Mutating a nanobody against a FeoA domain protein

The target is a FeoA domain protein: MHKEAALSSLSEGGKGSIKSISADGPMRDRLRSLGLIEGCTVECLHKGPSGGIAAYLICGAVIAIRREDADKIIAEICDESQISP

The starting nanobody, numbered sequentially rather than by an antibody scheme: QVQLVESGGGLVQPGGRLRLSCAASGFIRGISIWQWYRQSPGTERELVAAISVRDGSTDYGDSVKGRFTISRDNAKTTVYLEMNSLKPEDTATYYCSALTRRGVYWGRGTQVTVSS

In silico complex, binder last:
Amino acid sequence: MHKEAALSSLSEGGKGSIKSISADGPMRDRLRSLGLIEGCTVECLHKGPSGGIAAYLICGAVIAIRREDADKIIAEICDESQISP
Amino acid sequence: QVQLVESGGGLVQPGGRLRLSCAASGFIRGISIWQWYRQSPGTERELVAAISVRDGSTDYGDSVKGRFTISRDNAKTTVYLEMNSLKPEDTATYYCSALTRRGVYWGRGTQVTVSS
Repeated sequence: MHKEAALSSLSEGGKGSIKSISADGPMRDRLRSLGLIEGCTVECLHKGPSGGIAAYLICGAVIAIRREDADKIIAEICDESQISP
Repeated sequence: QVQLVESGGGLVQPGGRLRLSCAASGFIRGISIWQWYRQSPGTERELVAAISVRDGSTDYGDSVKGRFTISRDNAKTTVYLEMNSLKPEDTATYYCSALTRRGVYWGRGTQVTVSS
């Protein structure tokens, strides 16, 4: 059973895959150019001290993403324990 | 082998300021995020500040927010931590780290002691 959640909700070490990007056209294009493409695997590697930024491994590339951007990216996550409140 | 080297630590009175620097001894490709950690003996390491290399976005722990400022210089592969209004509780060894695709690089640490 998979659960859809914002990428920003993934805890450190949490894993999933990119489902969709709910941002508008220009922002969506920017995020896709960073490698945020539907079906790409994702793992949250590190979060900043308050979660304001985080680094993700996305299809082999390590990308730091601001929380407000990660909020607009939907991931499929298999284990609810990997989702932050 | 490339190493991160911290500098700028020292002894300072409460209310004082210090600026830490951390630079790579050579080339490191693909740094995504710089971080500063600190640790006192017998305690867990605390992540105090982070900055994105790509867009300069910052994030701070509650214990230092408003007093510490992280910044970076991408051309010099260097990260900084400006520490103001220092308190005895800020006494610790400060470590920088850089996250890359190949893993995490760590510095050896620099001591900051805040005491009257």

All structures and binding outcomes here come from computation, and none has been measured.

What does Ser32Leu do in the binder's CDR1, where serine only grazes target Ala55, Val62 and Ala64?

Result: Predicted affinity rises, and this becomes the best design so far. Leu32 rests against target Val62, and the backbone of binder Tyr60 gains a hydrogen bond to target Ser50, although binder Ser57 and Arg101 lose contacts. Leucine probably suits this nonpolar patch better than a small, polar serine.

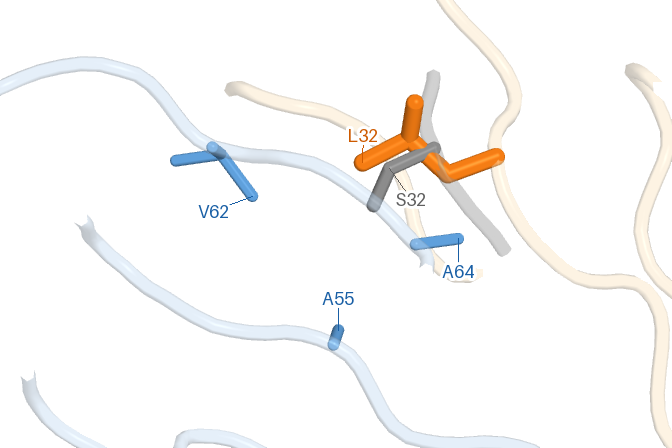
Ser32Leu beside target Ala55, Val62 and Ala64, with the old side chain gray, the new one orange and target residues blue. Dashes in these pictures mark polar contacts in a single prediction; the discussion ignores those that don't recur across predictions.

What happens when Arg54Lys and Asp59Ile are combined in CDR2? Arg54 lies against the similarly charged target Arg30. Asp59 nestles along the target's Gly48 to Ile53 stretch, hydrogen bonding to the Ser50 side chain and the backbone of Ser50, Gly51 and Gly52.

Result: Predicted affinity falls sharply, and the binder cannot be placed reliably. Isoleucine's side chain cannot make those hydrogen bonds, a likely cause, though the two mutations are not separated.

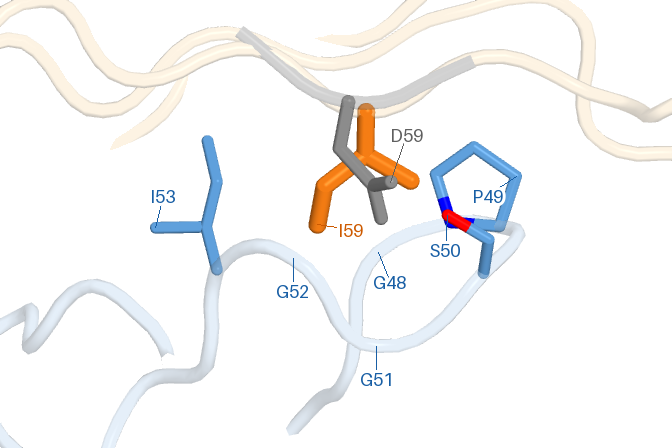
Asp59Ile laid onto the earlier pose, with target Gly48 through Ile53.

How does Ser52Asn fare at a CDR2 position that touches target Ile53?

Result: Predicted affinity holds about steady, so serine stays. Asn52 also touches Ile53, while binder Ser57 meets target Arg66 and binder Asp55 approaches the like charge of target Asp69. Exchanging polar side chains seems to offer Ile53 little.

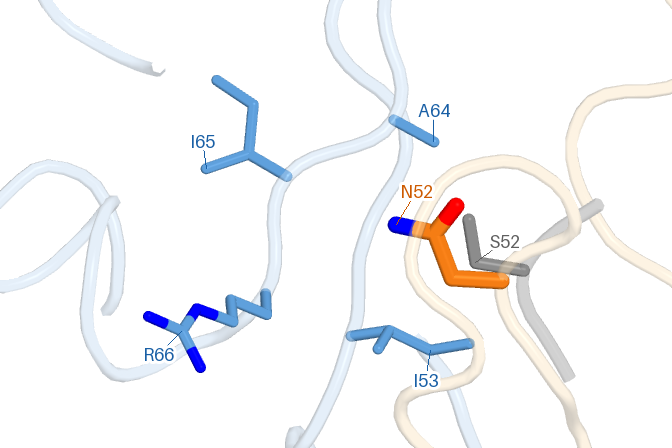
Ser52Asn with target Ile53, Ala64, Ile65 and Arg66.

Leu99 in CDR3 leans on target His46. What does Leu99Gly do?

Result: There is a large fall in predicted affinity, with no dependable model of the complex. Glycine removes the side chain that covered the histidine and may also loosen the loop.

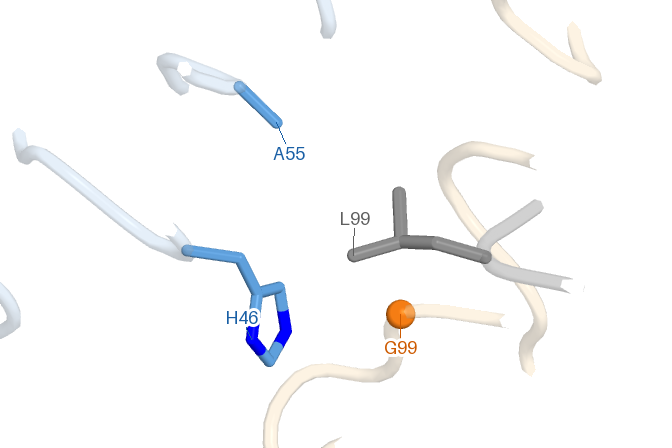
Leu99Gly with target His46 and Ala55.

What about Ser57Arg, at a CDR2 serine that just brushes target Ile53 and Arg66?

Result: Predicted affinity falls steeply, and the binder's position becomes uncertain. A long, positive side chain beside target Arg66 plausibly brings both crowding and repulsion.

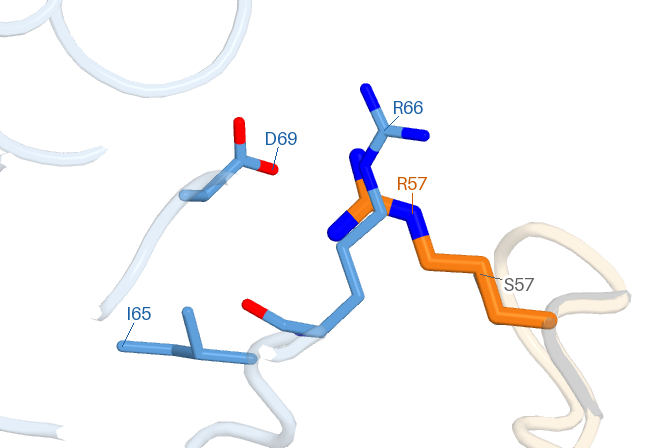
Ser57Arg laid onto the earlier pose, with target Ile65, Arg66 and Asp69.

Arg101 in CDR3 now hardly reaches target Val62. How does Arg101Lys compare?

Result: Predicted affinity is essentially unchanged, and the mutation is not kept. Lysine makes the same faint contact, and one long, positive side chain is probably much like another beside valine.

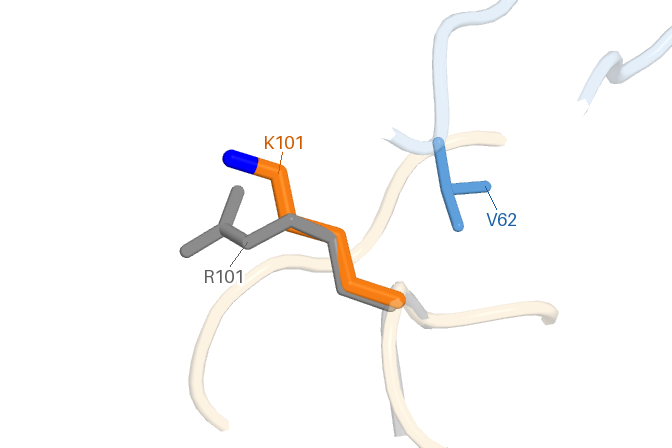
Arg101Lys with target Val62.

What follows from pairing Ser57Ala with Arg101Pro? Both old residues make only light contact, Ser57 with target Ile53 and Arg66, and Arg101 with target Val62.

Result: Predicted affinity rises, and both mutations join Leu32 in the best design so far. Ala57 fits against target Arg66, Pro101 sits on target Val62, and binder Asp55 gains a salt bridge to Arg66. Compact nonpolar side chains may allow a closer fit, but this variant cannot divide the credit.

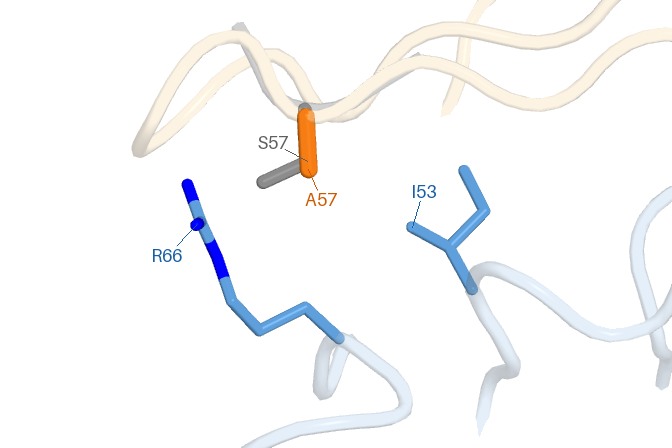
Ser57Ala with target Ile53 and Arg66.

Ile33 in CDR1 presses against target Ile53 and Ala64. What is the effect of Ile33Asn?

Result: Predicted affinity falls a long way, and no trustworthy arrangement emerges. Asparagine is similar in size but polar, so burying it against these nonpolar residues is probably costly.

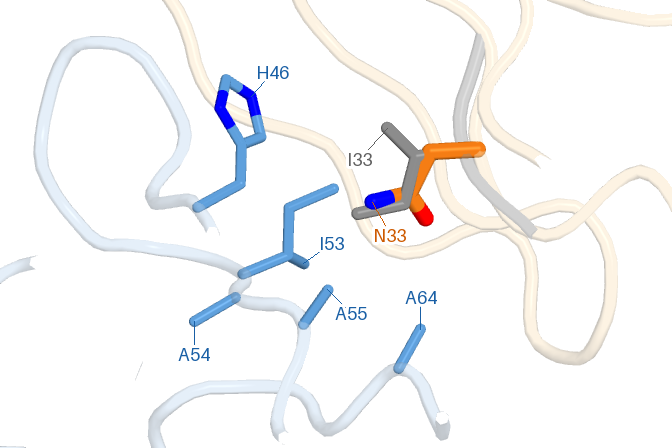
Ile33Asn laid onto the earlier pose, near target His46, Ile53 and Ala64.

What does Ser52Leu do, given that this serine now only skims target Ile53 and Ala64?

Result: Predicted affinity rises, and Leu52 is carried forward in the best design so far. It contacts target Ile53, Ala64, Ile65 and Arg66. Binder Leu32 also reaches Ala64, and binder Arg54 moves from target Arg30 to Leu34. Since asparagine made no difference here in an earlier design, the gain probably reflects nonpolar character as well as size.

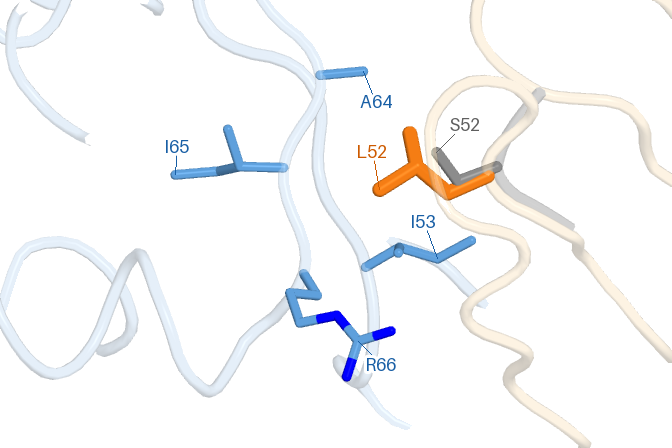
Ser52Leu with target Ile53, Ala64, Ile65 and Arg66.

How do Asp59Asn and Pro101Gly fare together? Asp59 hydrogen bonds to the backbone of target Ser50, Gly51 and Gly52, while Pro101 touches target Val62.

Result: Predicted affinity falls heavily, leaving no convincing placement. The loop's backbone NH groups may prefer a charged carboxylate to a neutral amide, and glycine gives up proline's contact and rigidity. Either mutation, or both, could be responsible.

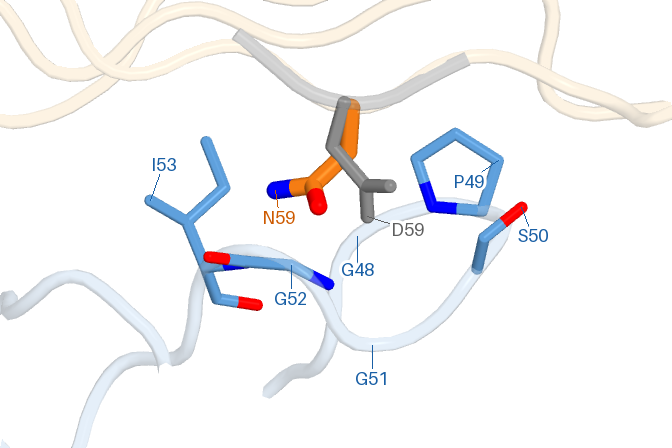
Asp59Asn laid onto the earlier pose, with target Gly48 through Ile53.

In CDR2, Ala50 touches target Ile53, and Asp55 forms a salt bridge with target Arg66, close to Asp69. What happens with Ala50Phe plus Asp55Glu?

Result: Predicted affinity falls sharply, and the binder shifts. Phe50 contacts target His46, Lys47, Gly48 and Ile53, while Glu55 pairs with target Arg30 and hydrogen bonds to the Ala64 backbone. Binder Leu32 and Ile33 both lose their packing against Ala64. The bulky ring may pry the binder out of its earlier fit, though its effect is not isolated.

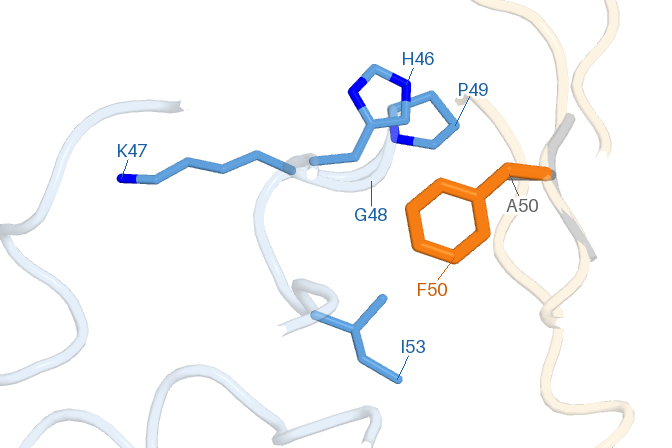
Ala50Phe, with the old binder laid onto the new pose, near target His46 through Pro49 and Ile53.

What if Ile33Asn comes with Pro101Arg? Ile33 rests on target Ile53 and Ala64, and Pro101 on target Val62.

Result: The fall in predicted affinity is large. Asn33 makes only glancing contacts, and binder Gln35 and Leu99 lose their hold on target His46. New hydrogen bonds, from Arg101 to the Val62 backbone and from binder Tyr37 to His46, do not compensate. Given its earlier result alone, Ile33Asn is probably the main cause.

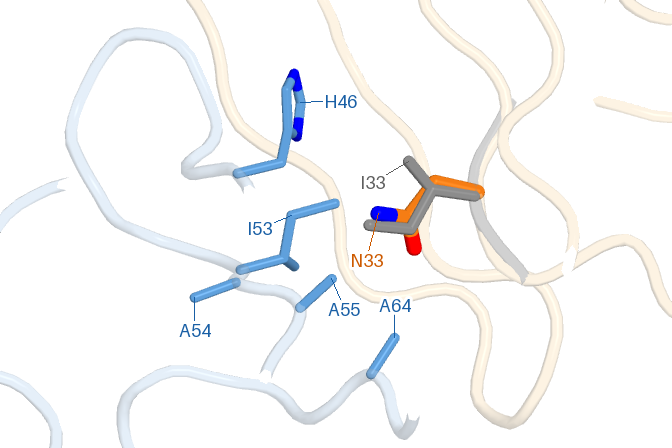
Ile33Asn near target His46, Ile53 and Ala64.

How does Ile33Gln fare in place of the same isoleucine, which lies on target Ile53 and Ala64?

Result: Predicted affinity falls, though less severely than with asparagine. Gln33 and binder Tyr37 hydrogen bond to target His46, while binder Gln35 loses its own bond there. The new polar contacts apparently repay only part of the lost nonpolar packing.

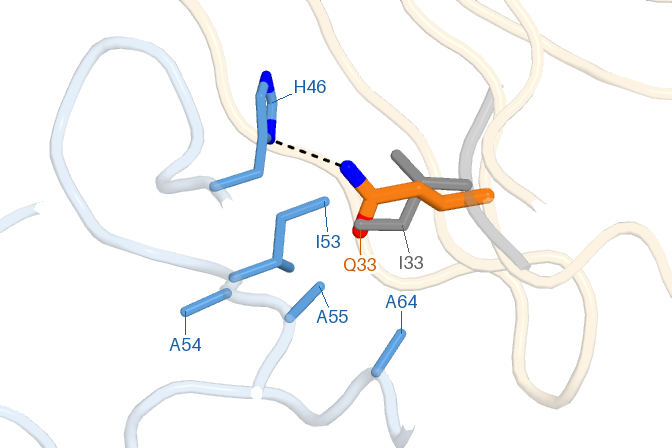
Ile33Gln near target His46, Ile53 and Ala64.

Binder Ala57 sits against target Arg66. What does the reversal Ala57Ser do?

Result: Predicted affinity barely moves, and alanine stays. Serine touches target Ile53 and Arg66 only lightly, and the salt bridge from binder Asp55 disappears. This suggests that the bridge adds little, and that Arg101Pro supplied more of the earlier paired gain.

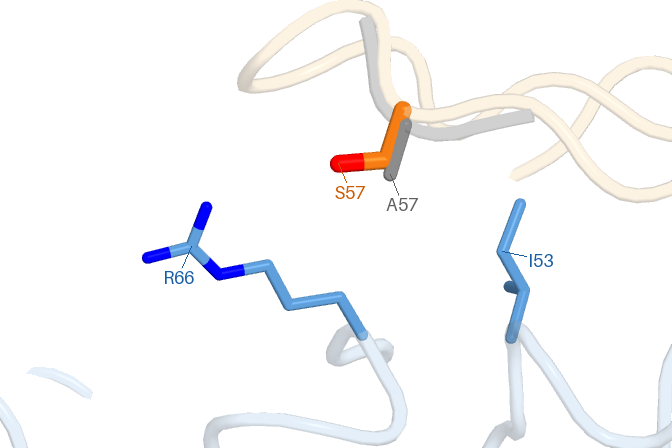
Ala57Ser with target Ile53 and Arg66.

What does Pro101Val do where proline meets target Val62?

Result: Predicted affinity stays level, and proline is retained. Valine scarcely touches Val62, so neither close packing nor the proline ring seems essential. A compact, uncharged side chain may be enough.

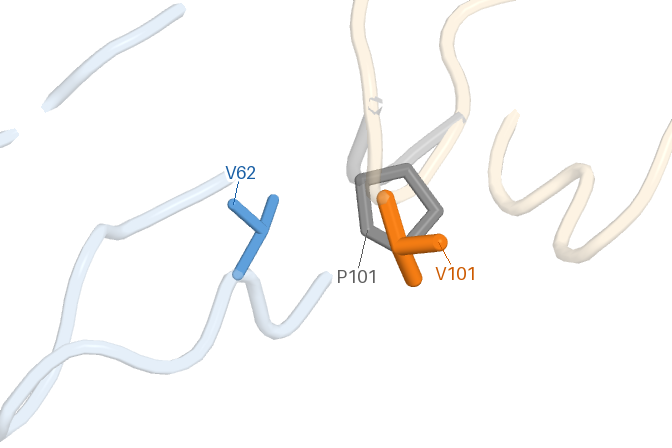
Pro101Val with target Val62.

What comes of Ile33Pro with Ile51Thr? Ile33 contacts target Ile53 and Ala64, whereas Ile51 in CDR2 only brushes Ile53.

Result: Predicted affinity falls steeply, and the complex cannot be modelled with confidence. Proline may distort CDR1 while giving up isoleucine's packing, which fits the other losses at position 33, but Ile51Thr could also contribute.

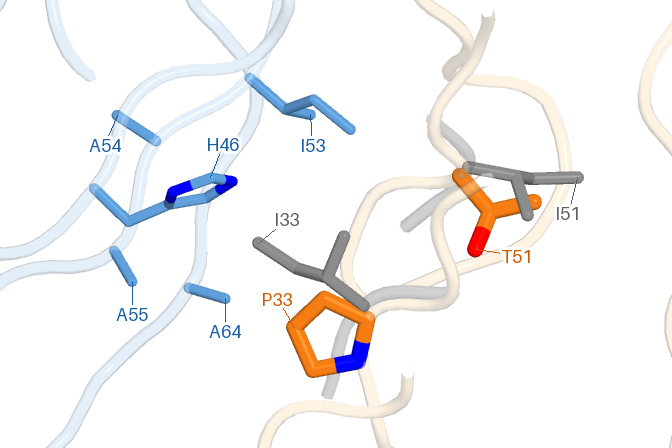
Ile33Pro and Ile51Thr laid onto the earlier pose, near target His46, Ile53 and Ala64.

The best design overall carries Ser32Leu, Ser52Leu, Ser57Ala and Arg101Pro. Its predicted affinity is far above that of the starting nanobody, and its interface is modelled with confidence.

Its sequence is: QVQLVESGGGLVQPGGRLRLSCAASGFIRGILIWQWYRQSPGTERELVAAILVRDGATDYGDSVKGRFTISRDNAKTTVYLEMNSLKPEDTATYYCSALTPRGVYWGRGTQVTVSS

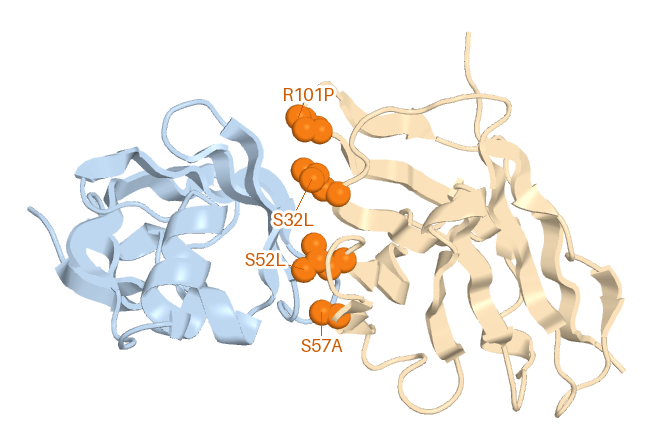
The final complex, with the target pale blue, the binder pale orange and the side chains that differ from the start as orange spheres.

Against this target, the predictions favor nonpolar cover for Ile53, Val62 and Ala64, supplied by binder Leu32, Ile33 and Leu52. They also favor keeping binder Asp59 against the backbone of the target's Ser50 to Gly52 loop, although it was only ever changed alongside another residue. Binder Leu99 is best kept against target His46, which also hydrogen bonds to binder Gln35.

Elsewhere on the binder, the predictions favor compact side chains: alanine or serine at 57, proline or valine at 101, and probably alanine at 50. They argue against polar residues at 33, glycine at 99 and arginine at 57, and against trading the nonpolar fit for new hydrogen bonds or salt bridges.